An aspartate near the end of a helix is the landmark of this site on the acyl carrier protein from Streptomyces. In the starting design, an antibody Fv, arginines of the heavy chain (HC) reach toward its negative charge, while the light chain (LC) lies against a neighbouring patch rich in leucine and isoleucine.

The target sequence is: MPGTTGQRTESRQAALQDWLTTEIAQLLGTEPQDIDRSAAFGEYGLESISGLTLAAAIEDHLGIEVDPTVVWDHPSIDALATHLIEAQAATS

The starting Fv is: VH: QVQLVQSGAEVKKPGASVKVSCKASGYTFLSYSIHWVRQAPGQGLEWMGRIRLYINETKYAPRLQDRVTMTRDTSTSTVYMELSSLRSEDTAVYYCARSDYPGLGYWGQGTTVTVSS VL: DVVMTQSPLSLPVTLGQPASISCKSSQSLVNELGIELLNWFQQRPGQSPRRLIYEASNRVSGVPDRFSGSGSGTDFTLKISRVEAEDVGVYYCMQQFQAPLTFGQGTRLEIK

A model of the two together, with the target as the first chain:
Amino acid sequence: MPGTTGQRTESRQAALQDWLTTEIAQLLGTEPQDIDRSAAFGEYGLESISGLTLAAAIEDHLGIEVDPTVVWDHPSIDALATHLIEAQAATS
Amino acid sequence: QVQLVQSGAEVKKPGASVKVSCKASGYTFLSYSIHWVRQAPGQGLEWMGRIRLYINETKYAPRLQDRVTMTRDTSTSTVYMELSSLRSEDTAVYYCARSDYPGLGYWGQGTTVTVSS
Amino acid sequence: DVVMTQSPLSLPVTLGQPASISCKSSQSLVNELGIELLNWFQQRPGQSPRRLIYEASNRVSGVPDRFSGSGSGTDFTLKISRVEAEDVGVYYCMQQFQAPLTFGQGTRLEIK
Repeated sequence: MPGTTGQRTESRQAALQDWLTTEIAQLLGTEPQDIDRSAAFGEYGLESISGLTLAAAIEDHLGIEVDPTVVWDHPSIDALATHLIEAQAATS
Repeated sequence: QVQLVQSGAEVKKPGASVKVSCKASGYTFLSYSIHWVRQAPGQGLEWMGRIRLYINETKYAPRLQDRVTMTRDTSTSTVYMELSSLRSEDTAVYYCARSDYPGLGYWGQGTTVTVSS
Repeated sequence: DVVMTQSPLSLPVTLGQPASISCKSSQSLVNELGIELLNWFQQRPGQSPRRLIYEASNRVSGVPDRFSGSGSGTDFTLKISRVEAEDVGVYYCMQQFQAPLTFGQGTRLEIK
């Protein structure tokens, strides 16, 4: 029973996951298709400094203020994307 | 109260360098990016780049990438923009601006740089 | 680079009358959160730019409610419902969607 809003949210979530995957692949020196979006960042070696770099990239890309801890609080691509979408909806 | 106070006007010859300072106060210095924007006489605004202070990361406009350097001094809460190999077309007012997500919410007073022979 | 095109470039207006400024981007400015990363600035003669509008339609605190922004995607508008003498200056749109950040050419608003 998807409405127009539900379809846009799912489409935007997929686009955000794709962007995060590409960004993380660059930080790790690997290919986007090699990234498991459900795996915790620590499972494939994303270090603390890379997490801060990712948070800064998210701020630049989305034009929002991001708490530096957000990467650790939501430690997979899927969890982080869901959090960012839900957080924005709550402020609207 | 957020303030950005810039250094005074500069007159330079072609081929020289200029280094403009932007002293920040009234907020947590490292928490926000500082952007630099310039405006040639009678013309519009041109973004030069930004420095993200927390991680000391810079991003520059491609047109200026080879000539611009942005640095910080955390002990004085000051950001610097240095532009080298000056040309007459670099004559402009140079502004620093702090991010205010999203956008550039706080601006310095501007620094006039004149490049003439 | 994202090209920002403003029209008109010169806007003479009678005091108390509305004014409208168009800004068009060469690509969509909507991010993955549905946010329009478009800003409007005012630069009064001899002053630094001042931000008026962020995210296409949100007025910065302290900006008079006669200023409003609208639009989406690639087409954006700044409106002043009743122009006052203090509104004289140059208005710029700016995209924050991707680096390099880029401004429109500016619209000079004057009282005729």

All structures and binding effects here are computed, not measured, and may be mistaken. Numbering is sequential along each chain and follows no antibody scheme.

The aspartate is target D60, and its salt-bridge partners are HC R50 and HC R52. Nearby, HC Y101 rests on target E59, I64 and E65, and the CDR-L1 loop gathers around target L62. Each step makes one or more swaps in the parent, the best design so far, and is ranked against it.

## Step 1: LC position 58

What does LC N58K do in CDR-L2? By the score, it makes no real difference. The asparagine has no lasting contact with the target, whereas the longer lysine reaches target S92 at the very end of the chain. Elsewhere, LC E32 loses touch with target L62. A contact with a probably mobile tail may be worth little, and the swap is not kept.

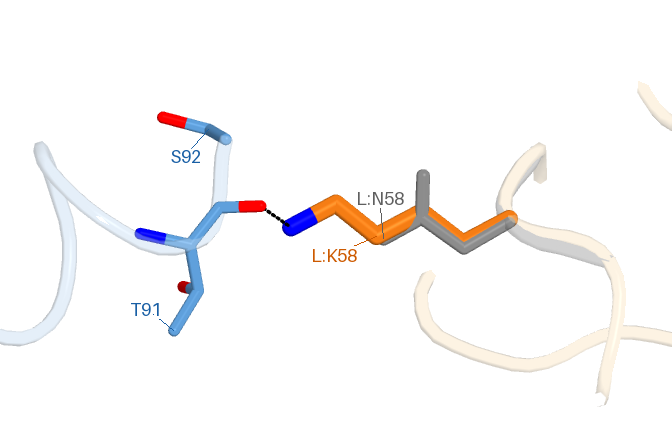
LC N58K beside target T91 and S92, with the old binder laid onto the new pose, the old side chain gray, the new one orange and target residues blue. These views use one predicted model apiece and draw its polar contacts as dashes; the text counts only contacts that most of the models share.

## Step 2: HC position 52 and LC position 31

How does the design respond to a pair of aromatics, HC R52Y/LC N31W? The predicted effect is strongly negative. In the parent, HC R52 forms a salt bridge with target D60, and LC N31 sits against target L62 and hydrogen-bonds to its backbone. The variant cannot be placed reliably on the target, so its contacts are unknown. Lost charge and added bulk are both plausible causes, but this step cannot separate them. The parent stays.

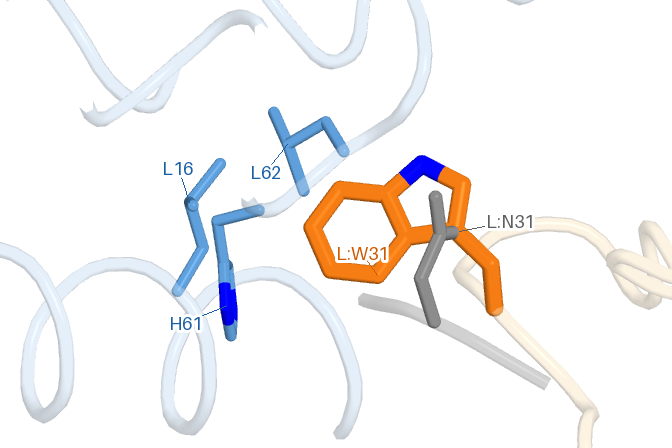
LC N31W near target L16, H61 and L62, with the variant laid onto the parent's pose.

## Step 3: LC position 31

What about LC N31M alone? This variant is far inferior by the score, and it too lacks a trustworthy pose. Changing this CDR-L1 position is therefore enough to do serious harm. Methionine and tryptophan are both larger than asparagine and lack its amide, which suggests that the spot needs a compact side chain able to bond to the backbone of target L62. The asparagine is retained.

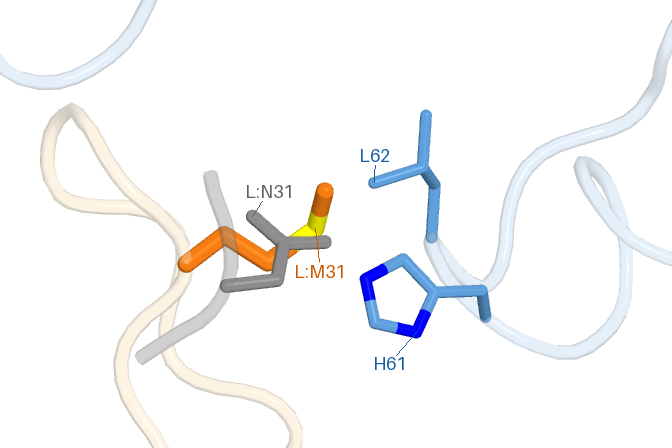
LC N31M near target H61 and L62, with the variant laid onto the parent's pose.

## Step 4: HC position 101

Does it matter when HC Y101L removes a ring from CDR-H3? The predicted effect is neutral. Leucine keeps the tyrosine's packing against target E59 and E65 but gives up I64, and LC L33 slips away from target L84. A medium-sized nonpolar side chain seems to cover this surface about as well as the ring does. With nothing gained, tyrosine stays.

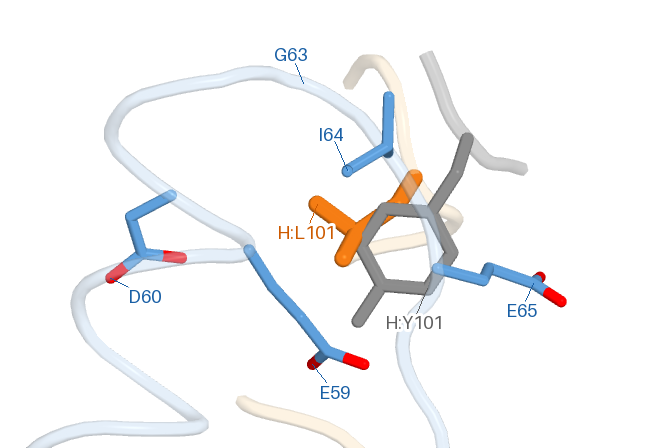
HC Y101L among target E59, D60, G63, I64 and E65.

## Step 5: HC position 31

What follows when HC S31K puts a positive charge in CDR-H1? The variant is superior by the score. Serine has no steady partner, but lysine spans the gap to form a salt bridge with target D67 and lies against target P68.

The pose also shifts. HC Y54 now touches target A56 and hydrogen-bonds to its backbone and to target E59. Meanwhile, HC P102 leaves target G63, LC E32 leaves target L62, and LC L33 leaves target I64. Pairing a long cation with an acidic loop is a likely source of the gain, though the rearrangement may contribute. This design becomes the parent.

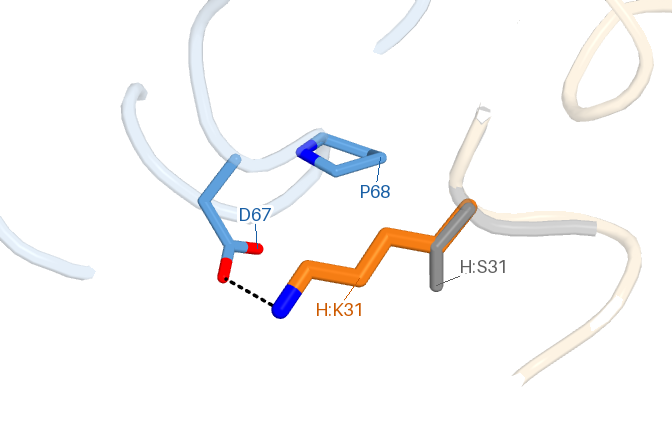
HC S31K beside target D67 and P68, with the old binder laid onto the new pose.

## Step 6: HC position 54

How does another cation fare, through HC Y54R in CDR-H2? It comes out level with the parent. Tyrosine lies against target L52, A56 and P68 and makes the hydrogen bonds just described, while arginine keeps only the P68 contact.

The binder moves again. HC K31 trades target D67 and P68 for a salt bridge with target E65, and HC R52 loses a bridge to target E59. HC P102 regains target G63, and LC L33 regains target I64. These changes may roughly cancel, and the swap is set aside.

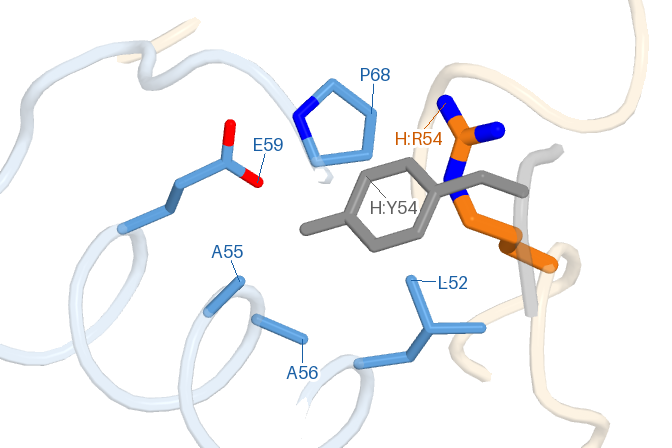
HC Y54R with target L52, A55, A56, E59 and P68.

## Step 7: LC position 96

What comes of shortening a CDR-L3 amide with LC Q96N? The score hardly moves. Glutamine and asparagine both hydrogen-bond to the backbone of target G63, and in the variant the backbone of HC Y101 also bonds to target E65. Either length apparently brings the amide within reach. The parent keeps its glutamine.

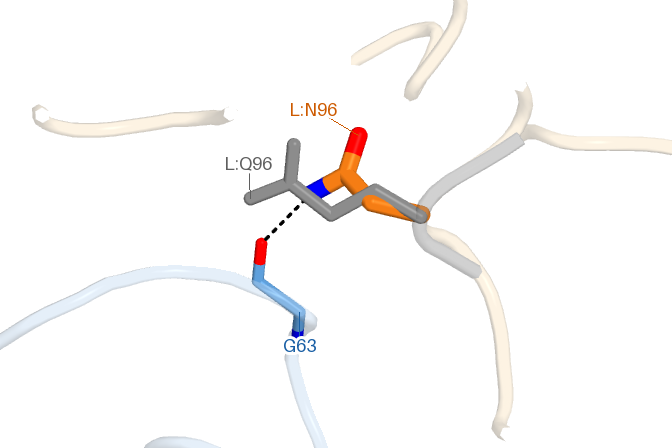
LC Q96N beside target G63.

## Step 8: HC position 31

What happens when HC K31I exchanges the lysine for a branched hydrocarbon? The predicted effect is negative. Isoleucine still rests on target P68, but it cannot form the salt bridge with target D67. Since serine and isoleucine both rank below lysine, the charge pair probably matters more than the touch on proline. Lysine is carried forward.

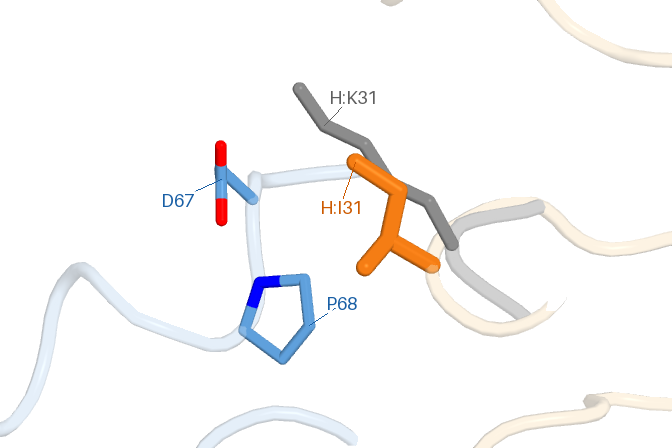
HC K31I beside target D67 and P68.

## Step 9: LC positions 32 and 33

Where does a more hydrophobic CDR-L1, LC E32I/L33I, rank? It roughly ties with the parent. In the current pose, LC E32 touches target A15 and hydrogen-bonds to target H61 and the backbone of target L16. Isoleucine instead nestles against target L16, W19, H61 and L62.

Next door, LC L33 contacts target L62 and bonds through its backbone to target R12, whereas its replacement meets target L16, I85 and Q88. New packing may offset the lost hydrogen bonds. Neither swap is kept.

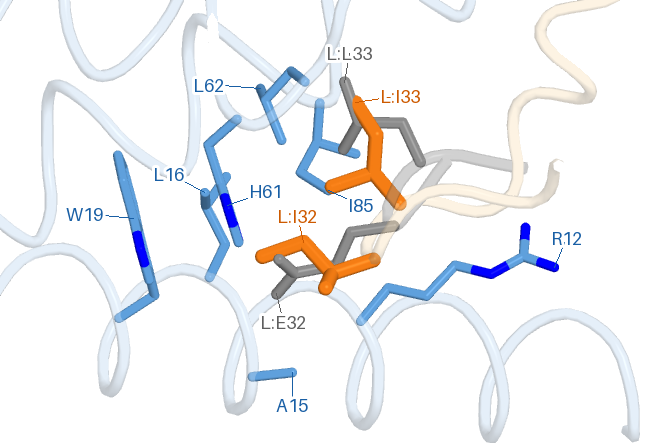
LC E32I/L33I among target R12, A15, L16, W19, H61, L62 and I85.

## Step 10: HC position 101

What changes if HC Y101F takes away only the hydroxyl? The predicted effect is negligible. Tyrosine in this parent leans on target E65, while phenylalanine extends along target E65, V66, D67 and P68. The wider contact brings no reward, for reasons the contacts do not reveal. Together with the earlier leucine, this points to a tolerant position, and the parent is unchanged.

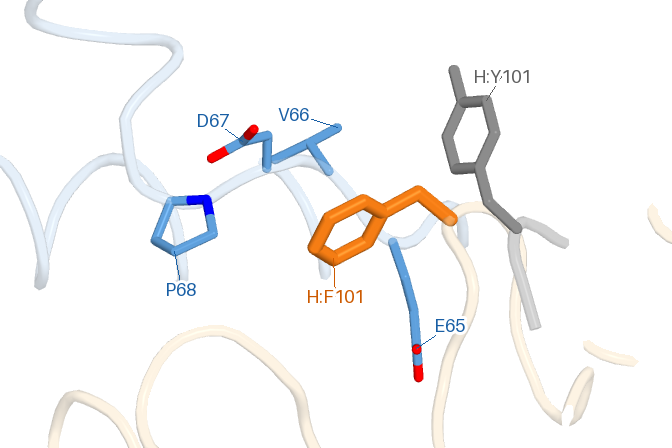
HC Y101F along target E65, V66, D67 and P68.

## Step 11: LC position 33

How does LC L33I behave by itself? It is neither superior nor inferior by the score. Isoleucine retains target L62 and adds target L16, I85 and Q88, while the backbone bond to target R12 disappears. The two isomers offer similar nonpolar bulk, and the patch appears to accept either shape. Leucine remains.

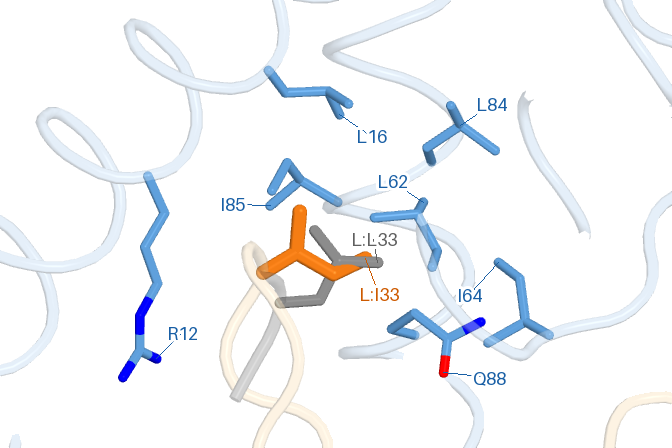
LC L33I among target R12, L16, L62, I64, L84, I85 and Q88.

## Step 12: HC position 32

What does HC Y32H, a smaller ring in CDR-H1, bring? The predicted effect is positive. Tyrosine only grazes target E65, but histidine settles against it and forms a hydrogen bond, as HC S99 loses its own bond to that glutamate. The compact imidazole probably places a donor where the carboxylate can use it. The swap joins HC S31K in the new parent.

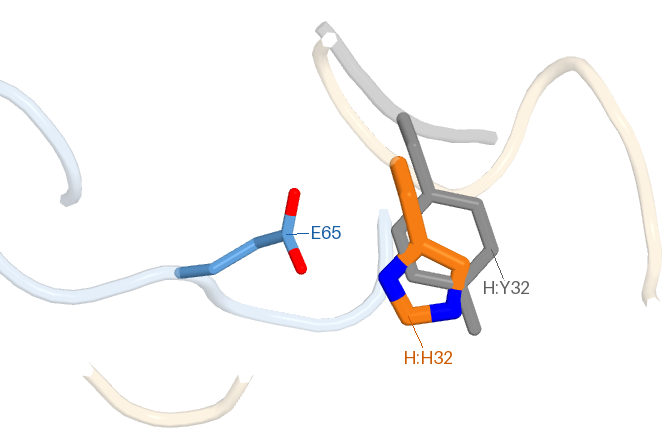
HC Y32H beside target E65.

## Step 13: LC position 58

How does LC N58K fare in this newer parent? Once more, there is no appreciable predicted effect. Asparagine just brushes target T91 and S92, while lysine hydrogen-bonds to the backbone of T91 and lies against S92. LC L33 also picks up target I85. Bonds to an exposed chain end compete with water, which may explain the lack of gain. The swap is left out.

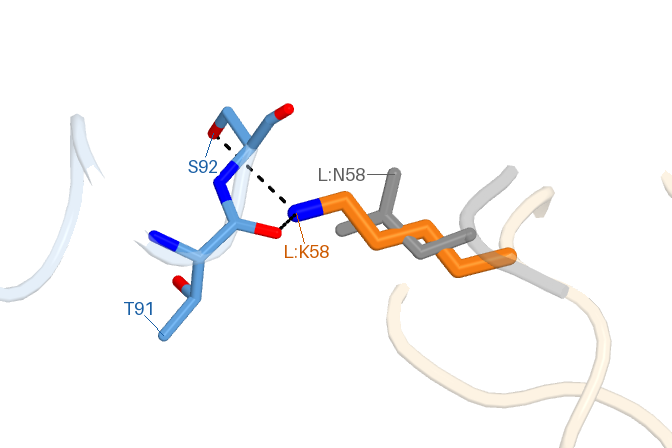
LC N58K beside target T91 and S92.

## Step 14: LC position 33

What if LC L33S makes this side chain small and polar? By the score, the result is far inferior. Leucine presses on target L62 and Q88 and has a backbone bond to target R12, but serine merely skims these residues and target L16 and H61.

The losses spread, as LC N31 stops packing against target L62 and LC Q96 loses its bond to the backbone of target G63. New contacts from HC S99 to target E65 and from HC Y101 to target G63 do not compensate. Given that isoleucine is tolerated, hydrophobic bulk here seems to hold the light chain in place. The parent stands.

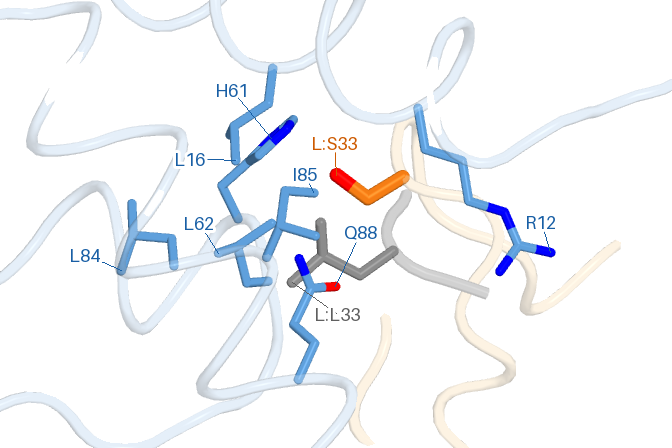
LC L33S among target R12, L16, H61, L62, L84, I85 and Q88.

## Step 15: HC position 102 and LC position 58

What does the combination HC P102S/LC N58K do? It is superior by the score, and both swaps are kept. The proline makes only glancing contact with target G63, and the serine has no steady partner. The lysine rests on target S92, which the asparagine only brushes.

Elsewhere in CDR-H3, HC S99 regains its hydrogen bond to target E65, while HC Y101 pairs backbone to backbone with E65 and reaches target Q88. Removing proline may let the loop settle differently. Because LC N58K alone is neutral in the same parent, HC P102S appears necessary, but whether it would suffice alone is untested.

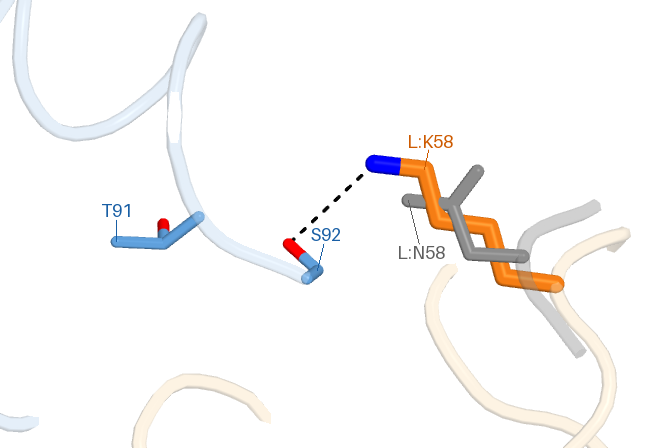
LC N58K beside target T91 and S92.

## What the target asks of a binder

The best design overall carries HC S31K/Y32H/P102S and LC N58K, and it is far superior to the start by the score.

Its sequence is: VH: QVQLVQSGAEVKKPGASVKVSCKASGYTFLKHSIHWVRQAPGQGLEWMGRIRLYINETKYAPRLQDRVTMTRDTSTSTVYMELSSLRSEDTAVYYCARSDYSGLGYWGQGTTVTVSS VL: DVVMTQSPLSLPVTLGQPASISCKSSQSLVNELGIELLNWFQQRPGQSPRRLIYEASKRVSGVPDRFSGSGSGTDFTLKISRVEAEDVGVYYCMQQFQAPLTFGQGTRLEIK

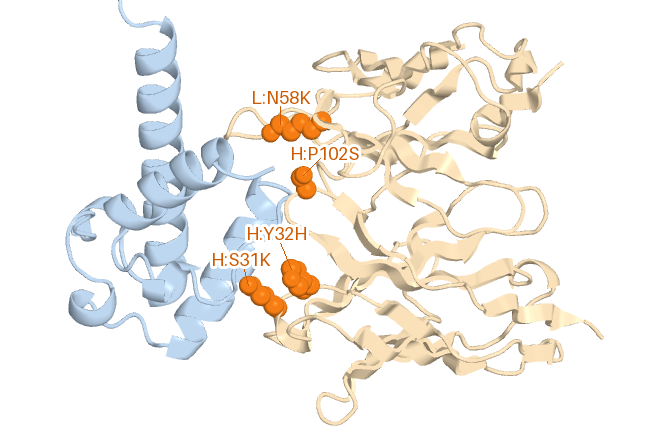
The whole final complex, with the target pale blue, the binder pale orange and the side chains that differ from the start as orange spheres.

Along the target's acidic stretch, the predictions favor cations and hydrogen-bond donors with well-placed partners: lysine at HC 31 for target D67, and histidine at HC 32 for target E65. In the confidently modelled final interface, HC R50 and HC R52 hold target D60, and HC R52 and HC Y54 engage target E59, although neither arginine is tested alone. Serine at HC 102, in company with lysine at LC 58, is also favored, perhaps because it lets CDR-H3 meet the target's backbone.

Around target L62, the predictions favor a compact amide at LC 31 and a leucine-sized hydrophobe at LC 33. They are more permissive at HC 54, HC 101, LC 32 and LC 96, where the alternatives tried change contacts without changing the ranking. For predicted binding, the things to avoid are a bulky replacement at LC 31, a small polar residue at LC 33 and the loss of positive charge at HC 31.